# Mutating a minibinder against an Lrs14-like regulator

The target was the transcriptional regulator Lrs14-like protein from Sulfolobus acidocaldarius.

Target sequence: MSKEMKVSFPGGKEVTMGDLISFIYGLPKSDIDVLQVLISQKRRMSSDEIADVLKVSKASINKSLNNLYDKGLILREKEEAGEEKKKGRPSYIYWVDGERLYEKLERDLETLASQIKKELEERMQSI

Starting binder sequence: QSELERIFEAMDTMPPPEAVDYAVEQAQEFLRRNGENEEARLIARAIIVVAIIEAFLRERREQQ

Modelled complex:
């Protein structure tokens, strides 16, 4: 589902919501791809499922999921206990709470814009 | 009232796509008047960044 907002630059360059998230939180595009899968699929997913969708290694997906979780952009929960001991590894399931995500983005964007405006006002006094 | 305050106030009166175009044009005029120095370029970029951020915030509110 492409509900993605876009803003155009002169010369035809477009800035998407993913570009803003990448900029704000210092995340590479591969992390944004993972986030967008979770947003578009609108369901809880394992790292294996996400890797299948993106056709990327599970190791790369796990790194991206950790980055996204650490920034507060996604949620996770351990899988049920009855299946936890296959080969002795714990597993997580991941999802995005869309309302929470957009509220966080709005707050962080408002803060950033306000800080930049204040900085600009101080600097423009010298020009 | 500073030039920057006038720019951002004017943007509030425009639809988000027009506000971004306006901000880009104002940033370019700012550079033409102040020449090519690092501070002027920083200011011009920051004007555009703020405009993009505010356009996203306004588009989201208007779609709800």
């Amino acid at each position: 589902m492409s509900k993605e907002m876009k803003v155009s630059f002169p010369g035809g360059k477009e800035v998407t919501m993913g570009d803003l998230i990448s900029f704000i939180y210092g995340l590479p595009k591969s992390d944004i791809d993972v986030l967008q899968v979770l947003i578009s699929q609108k369901r809880r997913m394992s790292s294996d499922e996400i890797a299948d969708v993106l056709k990327v290694s599970k190791a790369s997906i796990n790194k991206s999921l950790n980055n996204l979780y650490d920034k507060g952009l996604i949620l996770r929960e351990k899988e049920e206990a009855g299946e936890e001991k296959k080969k002795g590894r714990p597993s997580y399931i991941y999802w995005v709470d869309g309302e929470r995500l957009y509220e966080k983005l709005e707050r962080d964007l408002e803060t950033l814009a306000s800080q930049i405006k204040k900085e600009l006002e101080e600097r423009m006094q010298s020009i | 009232q500073s030039e920057l305050e006038r720019i951002f106030e004017a943007m509030d009166t425009m639809p988000p796509p027009e506000a971004v175009d306006y901000a880009v044009e104002q940033a370019q005029e700012f550079l033409r008047r102040n020449g090519e120095n690092e501070e002027a370029r920083l200011i011009a970029r920051a004007i555009i960044v703020v405009a993009i951020i505010e356009a996203f915030l306004r588009e989201r509110r208007e779609q709800q």

All structures and effects on binding here are a model's predictions, plausible guesses rather than measurements.

## 1. Leu4Gln/Glu54Trp

This variant made the binder's Leu4 in helix 1 polar and replaced Glu54 in helix 3 with a bulky aromatic. The starting design could not be placed reliably on the target, so neither residue had assignable contacts. Were the binder to take on both mutations, the predicted result would be weaker binding. The variant could not be placed either, leaving no contacts to explain the drop.

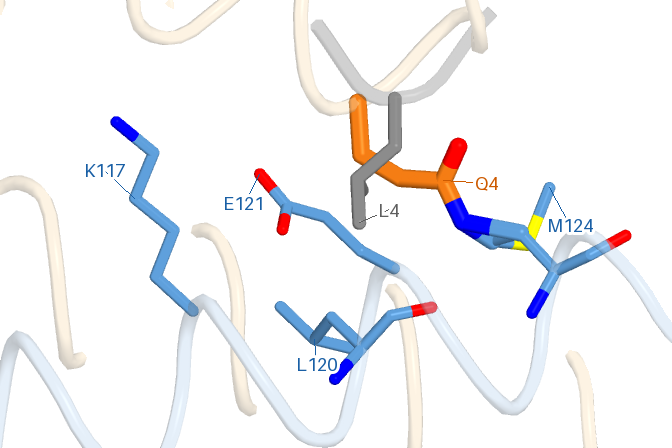
Leu4Gln, with the old side chain in gray, the new one in orange, and target Lys117, Leu120, Glu121 and Met124 in blue. The close-ups each come from a single predicted structure, whose polar contacts are dashed; the text goes by what most predictions agree on, which may be fewer bonds.

## 2. Ile43Met

Ile43 in helix 3, also without known partners, became a flexible, unbranched methionine. Per the model, binding moved downward relative to the starting design. There was still no dependable binding mode. Both residues are hydrophobic and similar in size, so shape may have mattered.

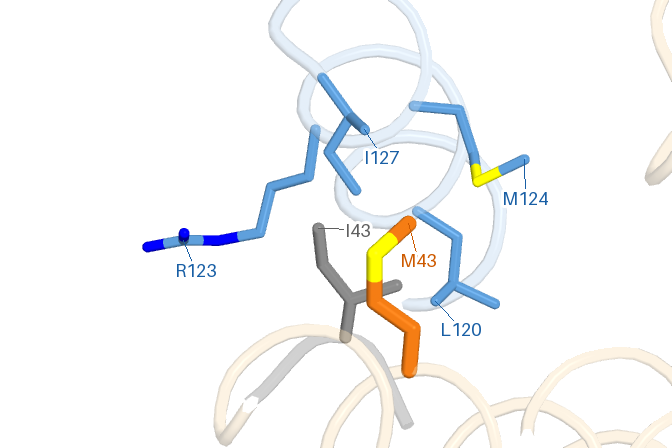
Ile43Met, shown with target Leu120, Arg123, Met124 and Ile127.

## 3. Glu54Trp

Glu54Trp came next on its own, removing a negative charge from helix 3. The model's call was that binding was down, again with no trustworthy placement to show why. The tryptophan was therefore unfavorable even without Leu4Gln, and the starting design remained the current lead.

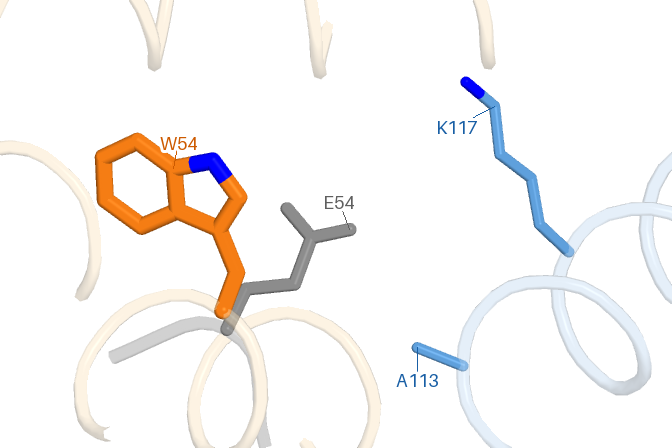
Glu54Trp, shown with target Ala113 and Lys117.

## 4. Asp21Ala

Asp21 in helix 2, whose contacts were likewise undefined, was trimmed to alanine. With this mutation, the expected result was an improvement in binding, and the variant became the current lead.

The binder now had a well-defined position, with Ala21 resting against target Pro10. A methyl group probably suited the nonpolar proline ring better than a carboxylate, which is costly to pull out of water. Alanine also favors helices more than aspartate does and may have steadied helix 2.

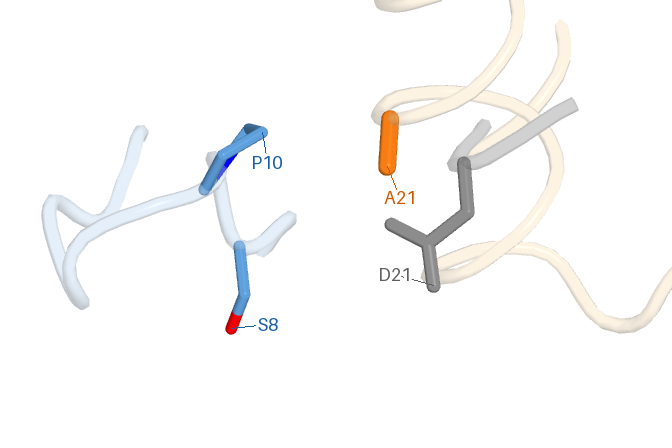
Asp21Ala, shown with target Ser8 and Pro10.

## 5. Ile43Phe

In the current lead, Ile43 nestled against Leu120 and Met124 on a target helix. Here it became phenylalanine. Modelled binding moved sharply downward, and the complex was no longer well defined. Taken with Ile43Met, this suggested that hydrophobicity was not enough and that the site preferred isoleucine's compact, branched shape.

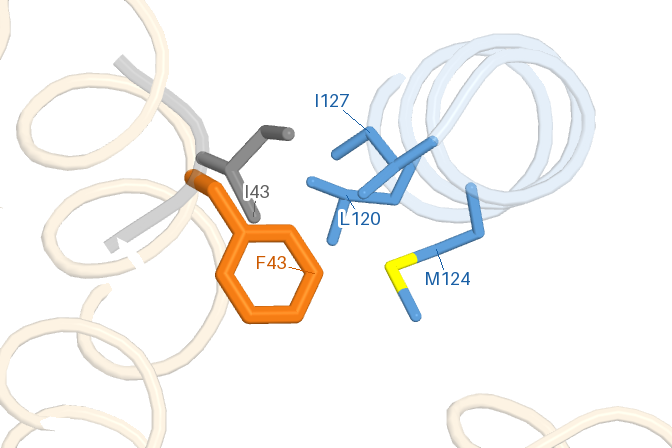
Ile43Phe, shown with target Leu120, Met124 and Ile127.

## 6. Phe56His/Gln64Leu

Histidine replaced Phe56 of helix 3, which lay among target Met5, Val7, Met17 and Leu20. Leucine replaced the terminal Gln64, which had no consistent partner. The prediction for the pair was that binding was far down, with no reliable placement. A smaller, polar ring in that greasy patch seemed the likelier cause, though neither mutation was tried alone.

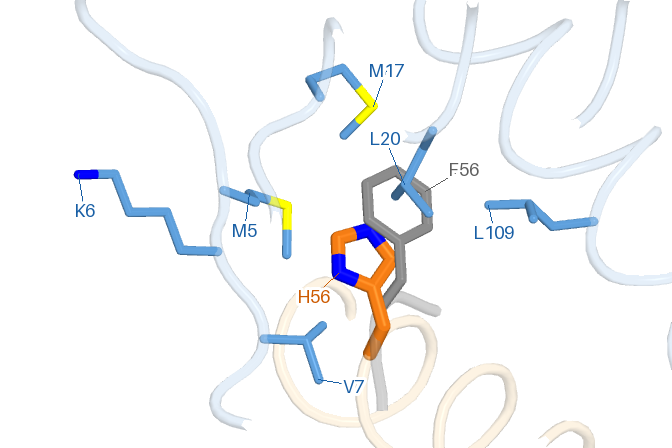
Phe56His, shown with target Met5, Lys6, Val7, Met17, Leu20 and Leu109.

## 7. Leu57Asp

Leu57 in helix 3 leaned on target Glu106, Leu109 and Glu110. Were it to become aspartate, the computed result would be a large loss of binding. The variant had no settled position on the target. Aspartate presumably gave up the nonpolar contact with Leu109 while bringing a negative charge close to the glutamates.

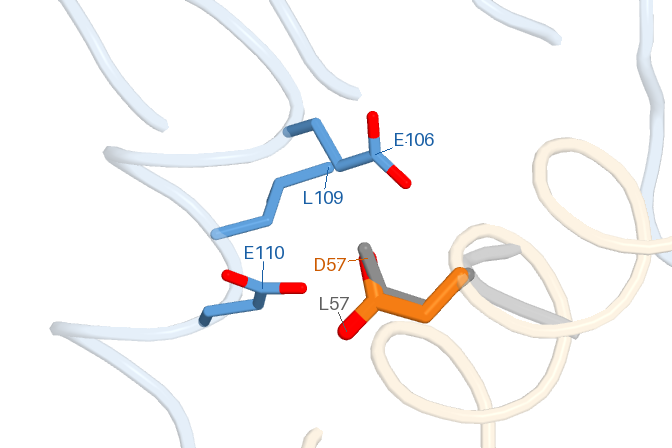
Leu57Asp, laid onto the earlier design's pose, with target Glu106, Leu109 and Glu110.

## 8. Ile43Gln/Ile48Val

Two helix 3 isoleucines changed together: Ile43, against target Leu120 and Met124, became polar, and Ile48, against target Phe9, lost a carbon. Predicted binding fell far below that of the current lead, and the binding mode became uncertain. This fitted the apparent preference for isoleucine at binder position 43, but the shorter Val48 could also have contributed.

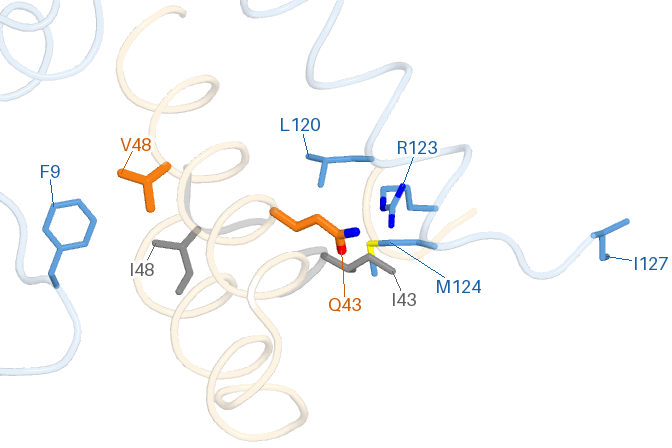
Ile43Gln/Ile48Val, shown with target Phe9, Leu120, Arg123, Met124 and Ile127.

## 9. Glu39Thr/Glu54Thr

Threonine replaced two helix 3 glutamates, Glu39 and Glu54, which formed salt bridges with target Arg123 and Lys117 respectively. The model called binding steeply down and could not place the variant with confidence. Neutral threonine could maintain neither bridge, and it is also a poorer helix former. Either effect, at either position, might have been responsible.

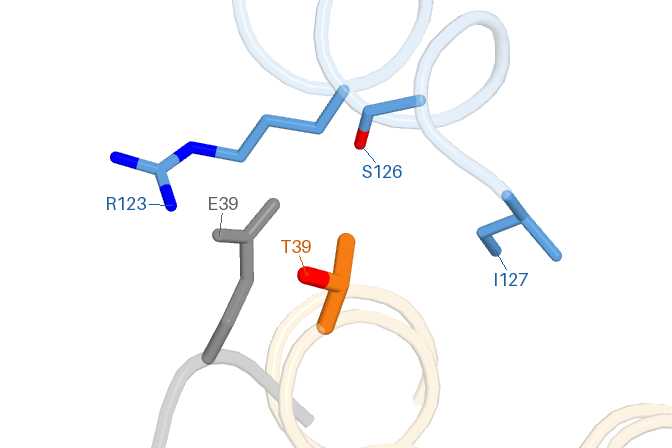
Glu39Thr, shown with target Arg123, Ser126 and Ile127.

## 10. Glu39Asp/Ile52Val

This variant shortened two helix 3 residues: Glu39, paired with target Arg123, and Ile52, in contact with target Phe9. With both mutations, the expected result was essentially no change in binding, and neither was carried forward.

Asp39 kept the salt bridge and Val52 still reached Phe9. Both positions apparently tolerated losing a carbon when charge or hydrophobic character was preserved.

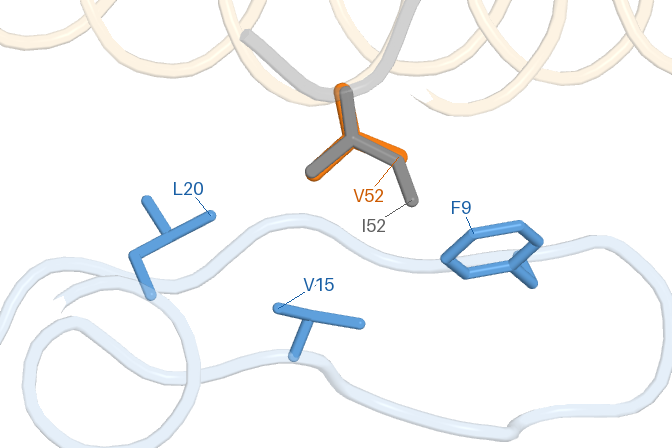
Ile52Val, shown with target Phe9, Val15 and Leu20.

## 11. Phe56Leu/Glu59Lys

Phe56, in the patch formed by target Met5, Val7, Met17 and Leu20, became leucine. One helical turn along, Glu59, which only grazed target Met5 and Lys6, had its charge reversed. Per the model, binding moved a long way downward, and no clear arrangement emerged. Leucine, like histidine, may have been unable to fill the phenyl ring's place, although this variant alone could not rule out the lysine.

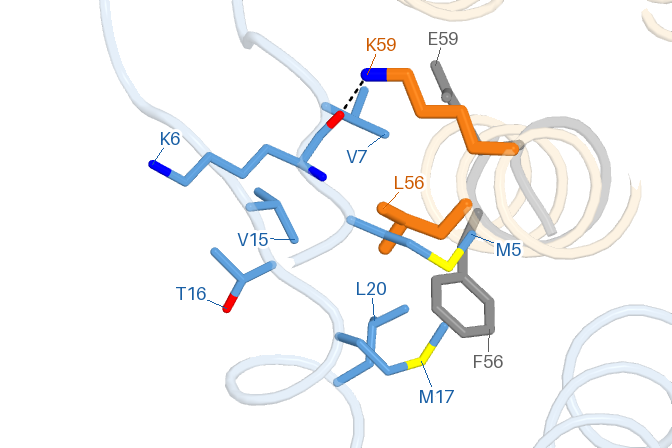
Phe56Leu/Glu59Lys, shown with target Met5, Lys6, Val7, Val15, Thr16, Met17 and Leu20.

## 12. Phe8Trp/Pro17Asp

The binder's Phe8 in helix 1, lying against target Lys117, grew to tryptophan. Its Pro17 in helix 2, which just brushed target Ser8, became aspartate. The call was that predicted binding was up by a wide margin, and both mutations joined Asp21Ala in the current lead.

Trp8 kept the Lys117 contact and also reached target Leu120, plausibly because its larger ring covered more of the helix. Asp17 still only skimmed Ser8, and elsewhere binder Arg61 gained a salt bridge to target Glu110. The added packing was an appealing explanation, but the credit belonged to the pair.

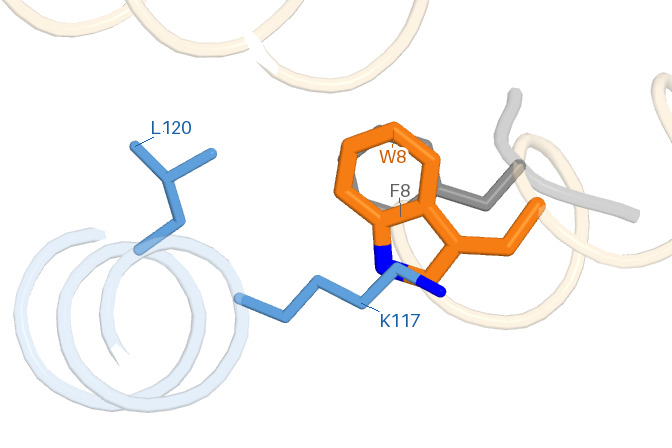
Phe8Trp, shown with target Lys117 and Leu120.

## 13. Val49Leu/Glu59Lys

Val49 in helix 3, scarcely in reach of target Phe23 and Ile116, was lengthened to leucine. Glu59, still at the fringe of target Met5 and Lys6, again became lysine. Were the binder to take on both, the modelled result would be better binding, so this variant became the current lead.

Leu49 now sat against Phe23 and Ile116, probably filling space that valine had left. Lys59 lay along Met5 and hydrogen-bonded to the Lys6 backbone. Binder Asp17 settled against target Ser8, while binder Ile52 and Ile53 lost touch with target Val15 and Ala113 respectively. Neither mutation was isolated, but seeing Lys59 accommodated here pointed to Phe56Leu as the trouble in variant 11.

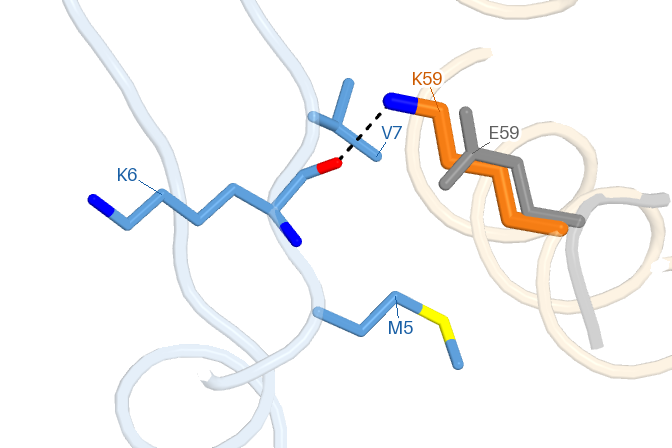
Glu59Lys, shown with target Met5, Lys6 and Val7.

## 14. Gln64Met

The binder's last residue, Gln64, made only glancing contact with target Glu106 before becoming methionine. Computed binding moved neither up nor down to any real degree, and the current lead stayed. Met64 found no lasting partner, as might be expected of a loose chain end.

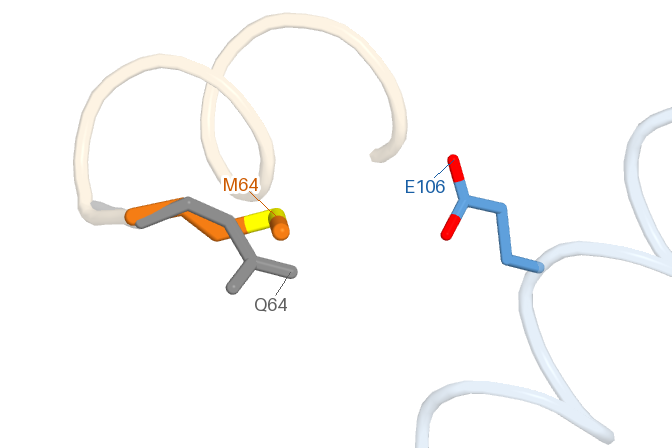
Gln64Met, shown with target Glu106.

## 15. Leu42Phe

Leu42 in helix 3, resting on target Arg123, became phenylalanine. The model's call was that binding was about flat, and the mutation was not kept. Phe42 lay against the same arginine, suggesting room for either side chain. Binder Asn34 picked up target Ile127, and binder Gln63 gained a contact with target Met5 as Lys59 lost its own.

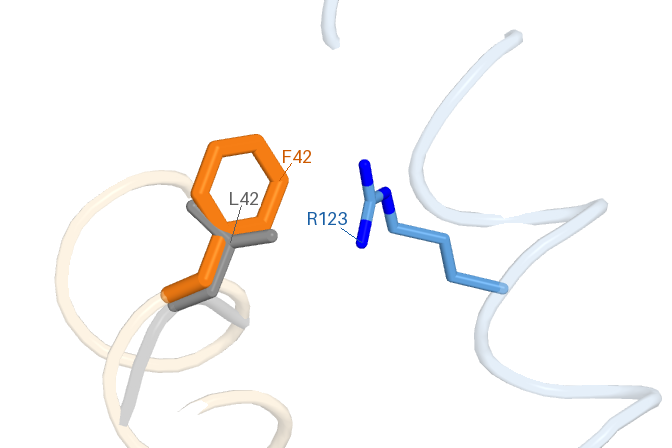
Leu42Phe, shown with target Arg123.

## 16. Ile52Asp/Ile53Phe

In helix 3, aspartate replaced Ile52, which touched target Phe9, and phenylalanine replaced Ile53, which touched target Leu109 and Leu112. With both mutations, the predicted result was a large loss of binding.

Phe53 kept those partners and added target Phe9, Phe23 and Ala113, while binder Phe56 gained Leu109. Asp52, however, hardly reached target Val7, Ser8 and Phe9. Binder Asp17 lost its packing and backbone hydrogen bond with Ser8, and binder Val20 came away from Val7. A charge beside this largely nonpolar target strand, a wedging ring, or both may have pried the binder from it.

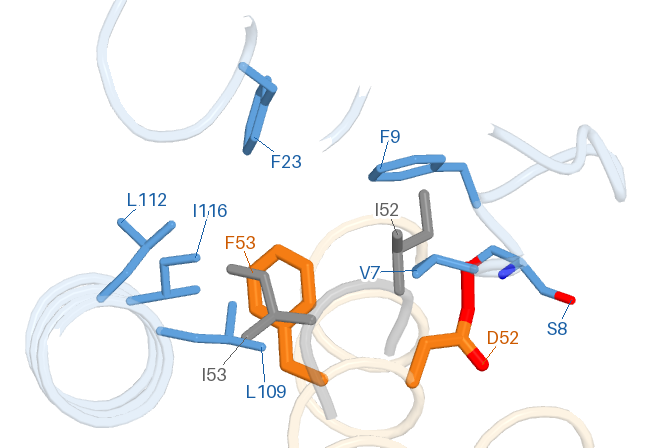
Ile52Asp/Ile53Phe, shown with target Val7, Ser8, Phe9, Phe23, Leu109, Leu112 and Ile116.

## What this target wants from a binder

The best design was variant 13, carrying Phe8Trp/Pro17Asp/Asp21Ala/Val49Leu/Glu59Lys. It had a confidently modelled interface and was predicted to bind far better than the start.

Final sequence: QSELERIWEAMDTMPPDEAVAYAVEQAQEFLRRNGENEEARLIARAIILVAIIEAFLRKRREQQ

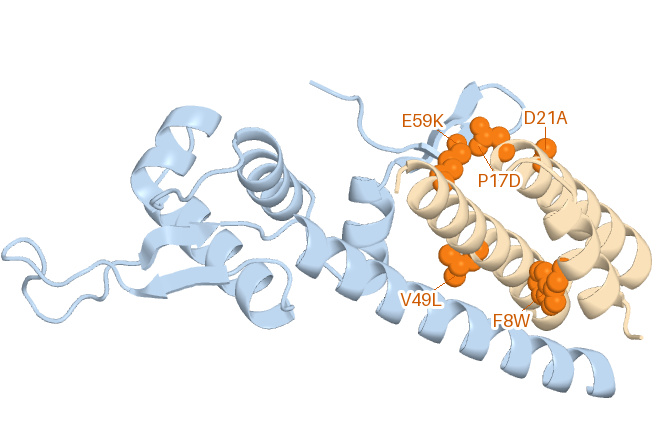
The final complex, with the target in pale blue, the binder in pale orange, and side chains that differ from the start as orange spheres.

The predictions favored a closely fitted hydrophobic face on binder helix 3. Ile43 met target Leu120 and Met124, Leu49 met Phe23 and Ile116, and Ile53 and Leu57 met Leu109. Aromatic Phe56 covered the target patch around Val7 and Met17, while aliphatic residues at binder positions 48 and 52 covered target Phe9. Around this face, the favored design matched charges, with acidic residues at 39 and 54 facing target Arg123 and Lys117, and binder Arg60 and Arg61 facing Glu106 and Glu110.

Alanine at binder position 21, against target Pro10, was the only predicted gain traced to a single mutation. Trp8 with Asp17, and Leu49 with Lys59, were favored as pairs, while positions 42 and 64 tolerated Leu42Phe and Gln64Met.

The predictions argued against replacing Ile43, putting aspartate at 57 or putting tryptophan at 54. On the weaker evidence of paired mutations, they also disfavored replacing Phe56, removing the acids at 39 and 54 together, or combining a charge at 52 with extra bulk at 53.